# Nanobody mutations against Leuconostoc phosphate acetyltransferase

The target was phosphate acetyltransferase from Leuconostoc.

Target sequence, possibly a single domain: MTKKELFNLMTTYNSRSASLKFYDMADRYILTIGDHHFDLNDHTAENLIVDLKDNTFATITDHNGHKSAKITK

Starting nanobody sequence: QVQLQESGGGLVQAGGSLRLSCAASGRTDSILEMGWFRQAPGKEREFVAAILWLFGYTNYADSVKGRFTISRDNAKNTVYLQMNSLKPEDTAVYYCAAPVEDPRGKYTYYWGQGTQVTVSS

Predicted structure:
Amino acid sequence: MTKKELFNLMTTYNSRSASLKFYDMADRYILTIGDHHFDLNDHTAENLIVDLKDNTFATITDHNGHKSAKITK
Amino acid sequence: QVQLQESGGGLVQAGGSLRLSCAASGRTDSILEMGWFRQAPGKEREFVAAILWLFGYTNYADSVKGRFTISRDNAKNTVYLQMNSLKPEDTAVYYCAAPVEDPRGKYTYYWGQGTQVTVSS
């Protein structure tokens, strides 16, 4: 997923924030946009994190080798 | 702090069923997911099943898929493990677990005391 695709979804769901988080026991990434949530595979989630890197609207946090992101536009 | 209390363990014949419960108390608003691990004598602790607290997504170890079902009751802060078609290989101490994220993003695992499940031939 690209940051452009993310912003399109945030506009679609009328949300100014989004969160991508890895869950250890469930072994999955969940993208949350408002009241909506999406199960992302590792490739899709990791590509989004790379695309968000070094942007002021995104905060990246590392959790034991998996990264999480918070986005505010 | 989070406290986890398991119940429902016991002795059951092969092919039988058992339901485990894990009640969470304390700062339960910090729980992200809950699940079960098990440890047989002389073996390492292994993952069994988990459920995401808010979204209900589940994950199962391959060895229990199709036989075990994890569920939750949000109102009671409790997760359940329904174990069907039990085999002697399922004999273990079953531990409830919950990772909790602190404000800095570090995970701390909280564990229950364990409940013994014994499956006889």
């Amino acid at each position: 997923m690209t940051k452009k695709e993310l912003f399109n979804l945030m506009t679609t769901y009328n949300s100014r924030s989004a969160s991508l988080k890895f869950y250890d026991m469930a072994d999955r990434y969940i993208l949350t946009i408002g009241d909506h949530h999406f199960d992302l595979n590792d490739h899709t989630a990791e590509n989004l994190i790379v695309d968000l890197k070094d942007n002021t609207f995104a905060t990246i946090t590392d959790h034991n080798g998996h990264k999480s992101a918070k986005i505010t536009k | 702090q989070v406290q986890l209390q398991e119940s429902g363990g016991g002795l059951v014949q092969a092919g039988g069923s058992l339901r485990l419960s894990c009640a969470a108390s304390g700062r339960t608003d910090s729980i992200l997911e809950m699940g079960w691990f098990r440890q047989a004598p002389g073996k390492e602790r292994e993952f069994v099943a988990a459920i995401l607290w808010l979204f209900g997504y589940t994950n199962y170890a391959d060895s229990v898929k199709g036989r075990f079902t994890i569920s939750r009751d949000n109102a009671k802060n409790t997760v359940y493990l329904q174990m069907n078609s039990l085999k002697p290989e399922d004999t273990a101490v079953y531990y409830c677990a919950a990772p909790v994220e602190d404000p800095r993003g570090k995970y701390t695992y909280y564990w229950g005391q364990g409940t013994q499940v014994t499956v006889s031939s």

Nothing was measured, and all structures and effects on binding were predicted by a model.

1. E33V+L52G, made in the starting nanobody as the first template, sharply lowered predicted affinity. In CDR1, binder E33 had lain against target Y23, D24 and M25 and hydrogen-bonded to the backbone of the target's D24–A26 loop. In CDR2, binder L52 had covered target Y23, A26 and I30. Valine cannot make those hydrogen bonds and glycine has no side chain to bury, so either loss could have mattered, but the model could not place the mutant reliably.

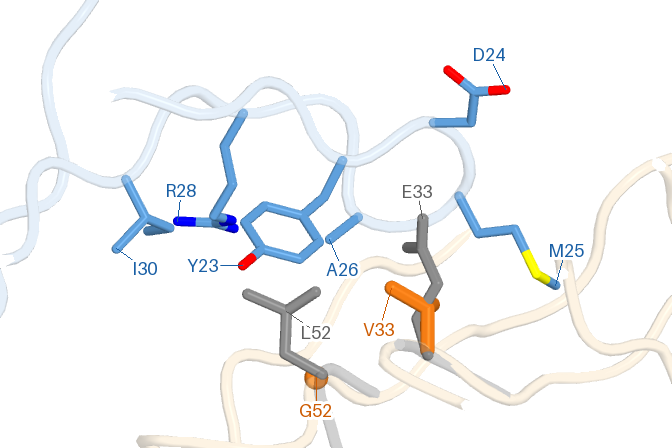
E33V+L52G laid onto the template's pose, with old side chains in gray, new ones in orange and target residues, including Y23, M25 and I30, in blue. These views use one predicted model apiece and draw its polar contacts as dashes; the text counts only contacts that most of the models share.

2. F55I+Y57R left computed binding about level, and the template was kept. Isoleucine at binder position 55 met target I30 and H37 as phenylalanine had. Nearby in CDR2, binder R57 gave up the tyrosine's packing against target R28, I30 and H37, but bonded to the H37 backbone and formed a salt bridge with target D39. It also sat near the positive target R28, so attraction and repulsion may have cancelled.

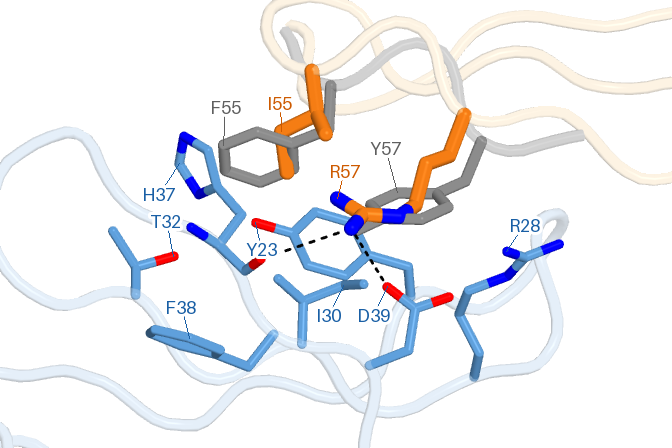
F55I+Y57R beside target R28, I30, H37 and D39.

3. G35F+F55Q made the nanobody far less likely to bind, by the model, and was discarded. Binder G35 in CDR1 had only grazed target M25, while binder F55 had rested on target I30 and H37. A ring at position 35 may have crowded the space around the methionine, and glutamine may have been too polar for its patch. No dependable complex emerged to distinguish these explanations.

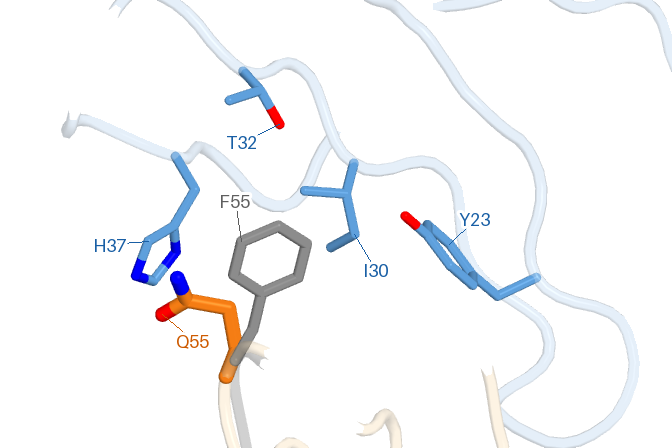
F55Q laid onto the template's pose, with target Y23, I30, T32 and H37.

4. With Y107E, predicted affinity hardly moved, and the template stood. The CDR3 tyrosine had hydrogen-bonded to the backbone of target F22 and leaned on target D24. Glutamate lost these contacts and put a negative charge near that aspartate, so the tyrosine's interactions seemed to contribute little in this template.

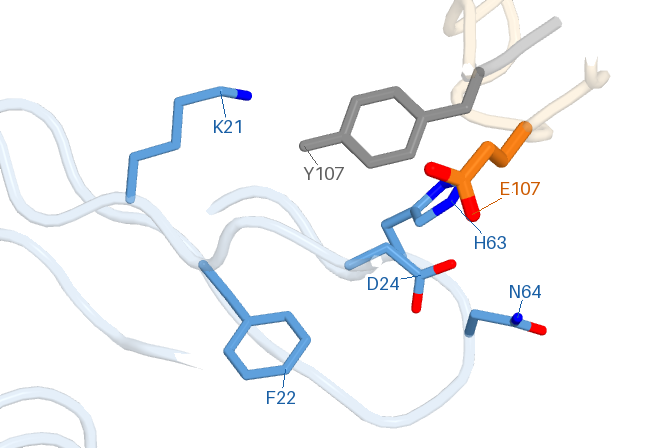
Y107E with target K21, F22, D24, H63 and N64.

5. N59G+P99E neither improved nor worsened the modelled interface appreciably and was not retained. Glycine removed the hydrogen bond from binder N59 in CDR2 to the target M25 backbone, along with most of its contact with target A26. In CDR3, binder E99 lost the proline's packing on target M25 and approached the like-charged target D24. Neither original side chain appeared essential, although shifts elsewhere, such as binder A50 reaching target A26, may have compensated.

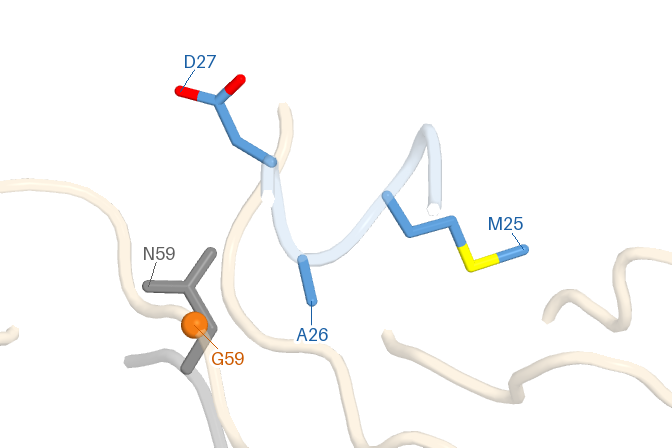
N59G next to target M25, A26 and D27.

6. G105L raised predicted affinity, and this mutant became the template. The CDR3 residue kept its backbone hydrogen bond to target H63, and the leucine side chain gained no contact of its own. Binder Y107 moved from target F22 and D24 to pack and hydrogen-bond with target N64, while binder E101 lost its bond to target H63. Replacing a flexible glycine may have favored a different loop shape, though the contacts alone did not explain the gain.

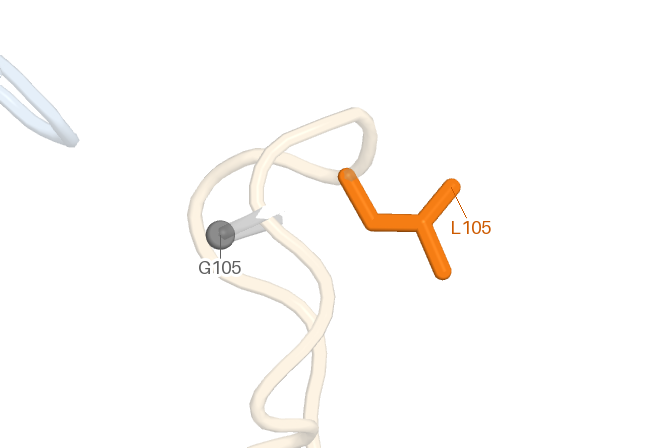
G105L with the earlier binder laid onto the new pose and no target residue near enough to draw.

7. Computed binding went up with L52I+Y107R, and both mutations were carried forward. Binder I52 kept the leucine's contacts with target Y23, A26 and I30 and also reached target R28. Binder R107 still touched target N64 but lacked the tyrosine's hydrogen bonds there, and binder L32 left target Y23. A better fit of the β-branched isoleucine or a positive charge in the region of target D24 could have helped, but neither mutation was tested alone.

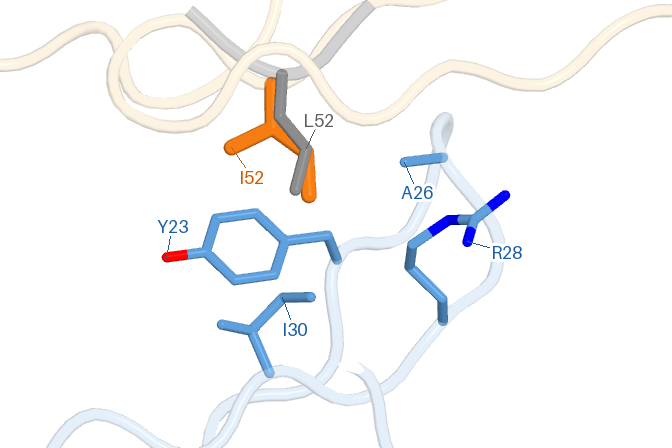
L52I among target Y23, A26, R28 and I30.

8. The Y57R+P99N mutant was about as likely to bind as the template, by the model, and did not replace it. Binder R57 again paired with target D39 at the price of lying near target R28, and it lost contact with target I30. Binder N99 only brushed target D24 and M25. Elsewhere, binder R107 gained a hydrogen bond to the target F22 backbone, while binder L105 lost its bond to target H63, suggesting an even trade overall.

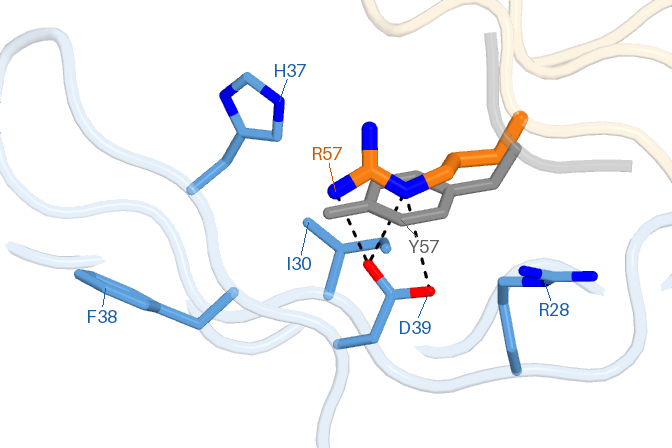
Y57R with target R28, I30, H37, F38 and D39.

9. G35Y+Y57L caused a large fall in predicted affinity and was dropped. The model found no trustworthy arrangement for the complex. Leucine could not supply the hydrogen bond from binder Y57 to target H37, and tyrosine put a bulky ring where binder G35 had just reached target M25. Both aromatic replacements at position 35 had now fared badly, which suggested crowding, although each came with a second mutation.

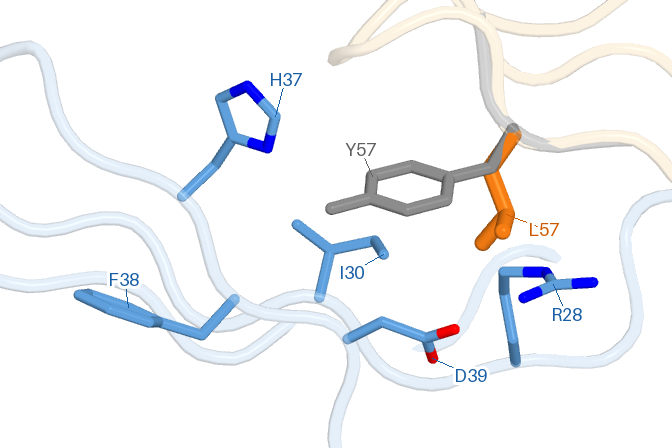
Y57L laid onto the template's pose, near target R28, I30, H37 and D39.

10. With F55V the modelled interface deteriorated, so phenylalanine stayed. The smaller valine still touched target H37 but no longer reached target I30. Neighboring binder Y57 also lost both its packing and its hydrogen bond with target H37. The phenyl ring therefore seemed to cover a hydrophobic spot while also holding the tyrosine in position.

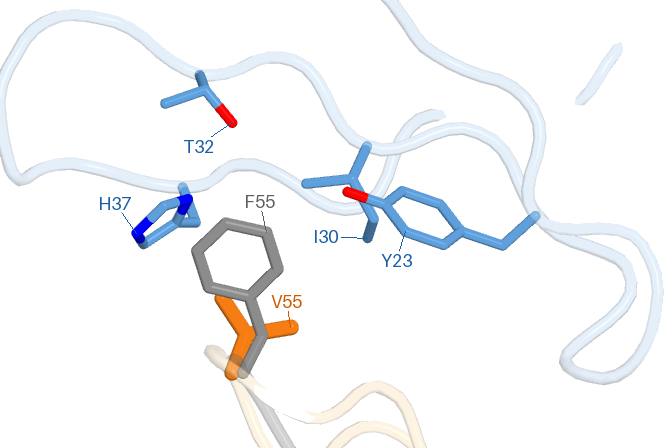
F55V facing target Y23, I30, T32 and H37.

11. D29S made no real difference to computed binding and was not adopted. Neither aspartate nor serine at this CDR1 position had any lasting contact with the target, which probably explained why removing the charge mattered so little.

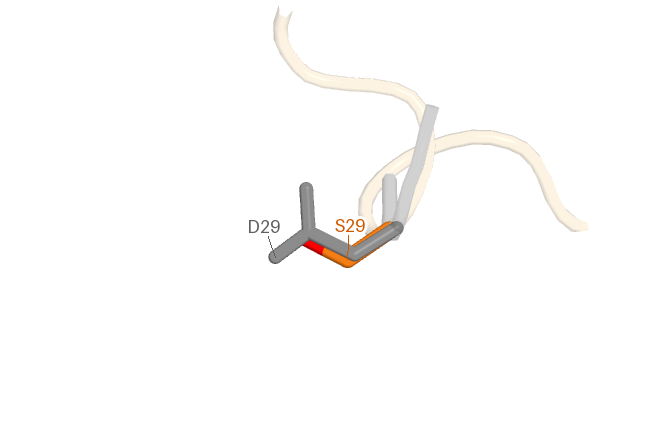
D29S, with no target residue close enough to be shown.

12. Predicted affinity fell with F55L+K106H, leaving the template unchanged. Binder L55 kept contact with target I30 and H37, yet binder Y57 again lost its hold on that histidine. Binder position 106 in CDR3 only skimmed the target before and after. The resemblance to F55V pointed to position 55 as the likelier cause. Isoleucine had been tolerated there in mutant 2, but that design had no tyrosine at position 57 to support.

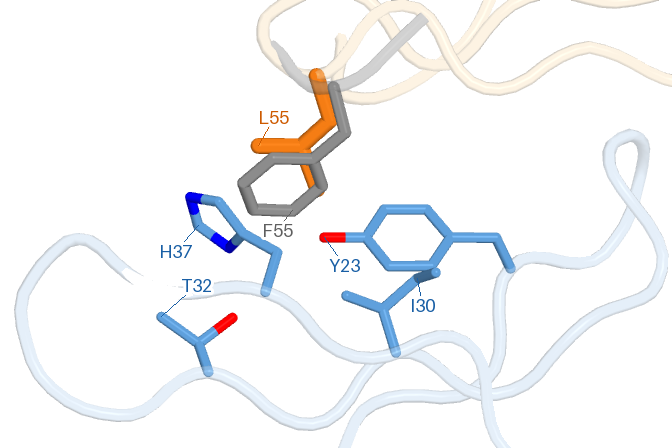
F55L beside target Y23, I30, T32 and H37.

13. E33Y+R107E sent computed binding steeply down and was set aside. The mutant had no reliable modelled position on the target. Tyrosine replaced the compact carboxylate with which binder E33 had gripped the backbone of target D24–A26, while the charge was reversed at binder position 107, which had touched target N64. Glutamate at 107 had been tolerated in an earlier template, making E33Y the stronger suspect.

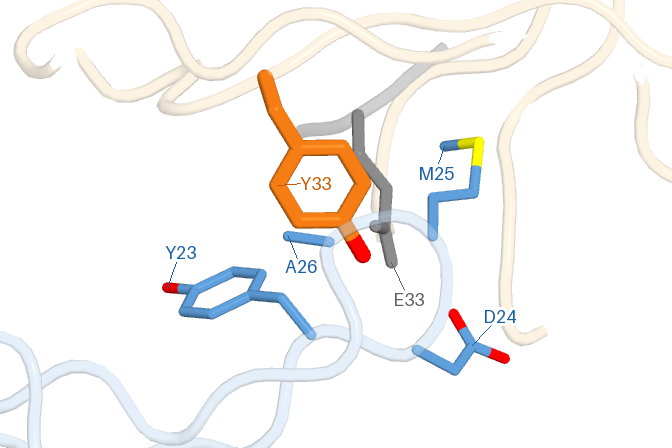
E33Y laid onto the template's pose, with target Y23, D24, M25 and A26.

14. E33Y+K106R was also far less likely to bind, by the model, and was rejected. Again no convincing complex was obtained. K106R preserved the charge of a binder residue that had scarcely met target H63 and N64. With so mild a partner, the result strengthened the inference that tyrosine could not stand in for binder E33 against the target loop.

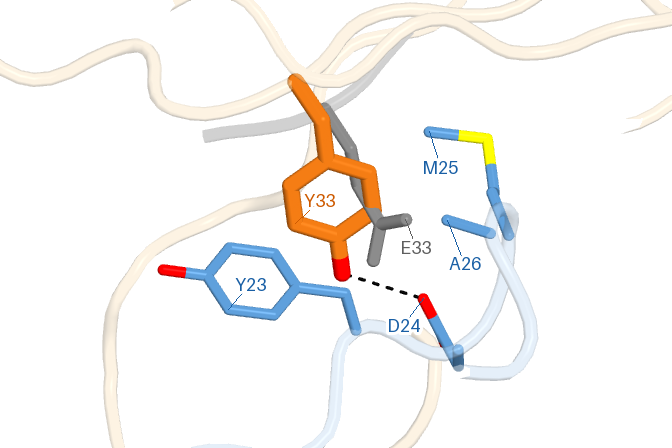
E33Y from this mutant overlaid on the template's pose at target Y23–A26.

15. E33N+Y109W lowered predicted affinity and was not kept. Binder N33 retained hydrogen bonds to the backbone of target M25 and A26 but lost the bond and packing with target D24. In CDR3, binder W109 stayed against target M25 and added contact with target D24. The shorter, neutral asparagine seemed a partial substitute for glutamate, consistent with a smaller fall than in the valine and tyrosine mutants, though a cost from tryptophan could not be excluded.

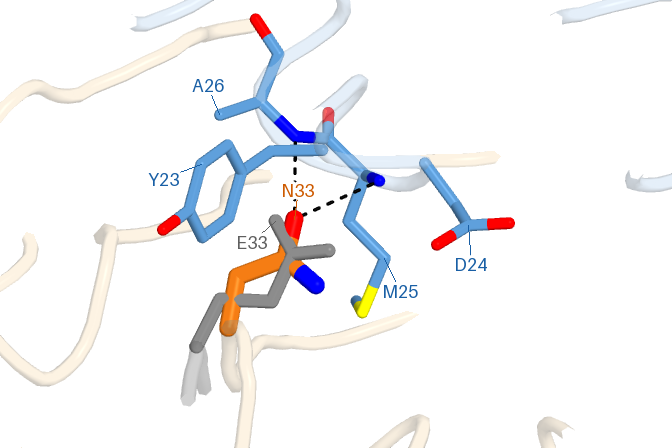
E33N against target Y23, D24, M25 and A26.

16. Computed binding went down with N59D, and asparagine was retained. Binder D59 still rested on target A26, but it lost the hydrogen bond to the target M25 backbone and brought a negative charge near target D27. Glycine had lost the same bond in mutant 5 with no net penalty, so repulsion was the more plausible cause.

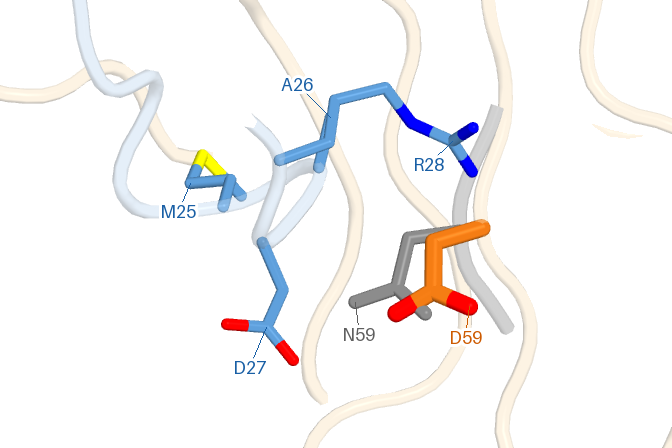
N59D with target M25, A26, D27 and R28.

17. M34V+P99N improved the modelled interface and became the template. Binder position 34 in CDR1 made only glancing contact with target M25 as either residue, and binder N99 gave up the proline's packing there. Binder R107 gained a bond to the target F22 backbone, binder L32 shifted from target K21 to Y23, and binder L105 lost its bond to target H63. The same shifts had brought no gain in mutant 8, so they did not explain this one. Valine may have acted within the nanobody, or Y57R may earlier have masked a benefit of P99N.

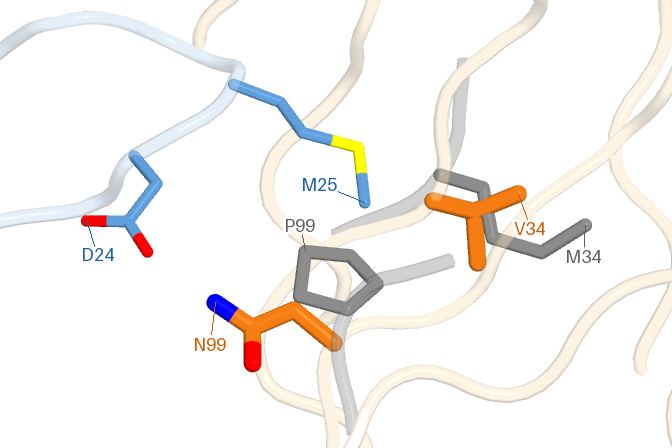
M34V+P99N near target D24 and M25.

The best design carried M34V+L52I+P99N+G105L+Y107R. Its predicted affinity was far above that of the starting nanobody, and its interface was modelled with confidence.

Final sequence: QVQLQESGGGLVQAGGSLRLSCAASGRTDSILEVGWFRQAPGKEREFVAAIIWLFGYTNYADSVKGRFTISRDNAKNTVYLQMNSLKPEDTAVYYCAANVEDPRLKRTYYWGQGTQVTVSS

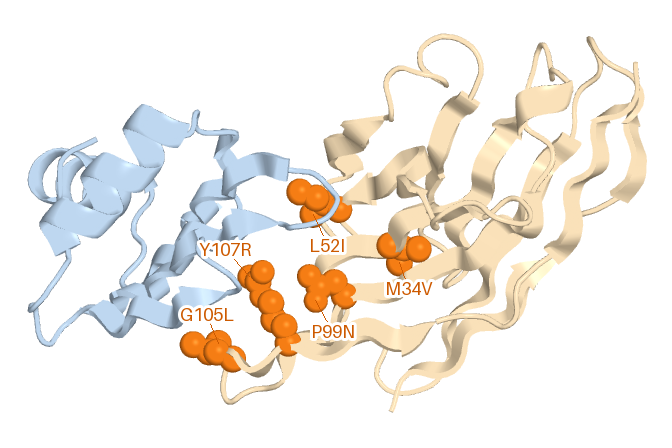
The whole final complex, with the target in pale blue, the binder in pale orange and side chains that differ from the start as orange spheres.

The predictions favored a binder built around the target's D24–A26 loop. Glutamate at binder position 33 bonded to the loop's backbone, while binder F37, F47, A50 and Y109 gave target M25 a nonpolar surround. On the adjoining target strands, the preferred arrangement had a branched hydrophobic residue at binder position 52 against target Y23 and I30, with aromatic binder F55 and Y57 together over target I30 and H37. Neutral asparagine suited binder position 59, near target D27.

In CDR3, the final model paired binder E101 with target K21 and binder R107 with target D24. Leucine at binder position 105 was the only gain isolated by a single mutation, whereas binder I52 with R107, and V34 with N99, were favored as pairs. The predictions argued against replacing binder E33, shrinking F55 while Y57 was present, placing an acid at position 59 and, less certainly, putting an aromatic ring in place of G35.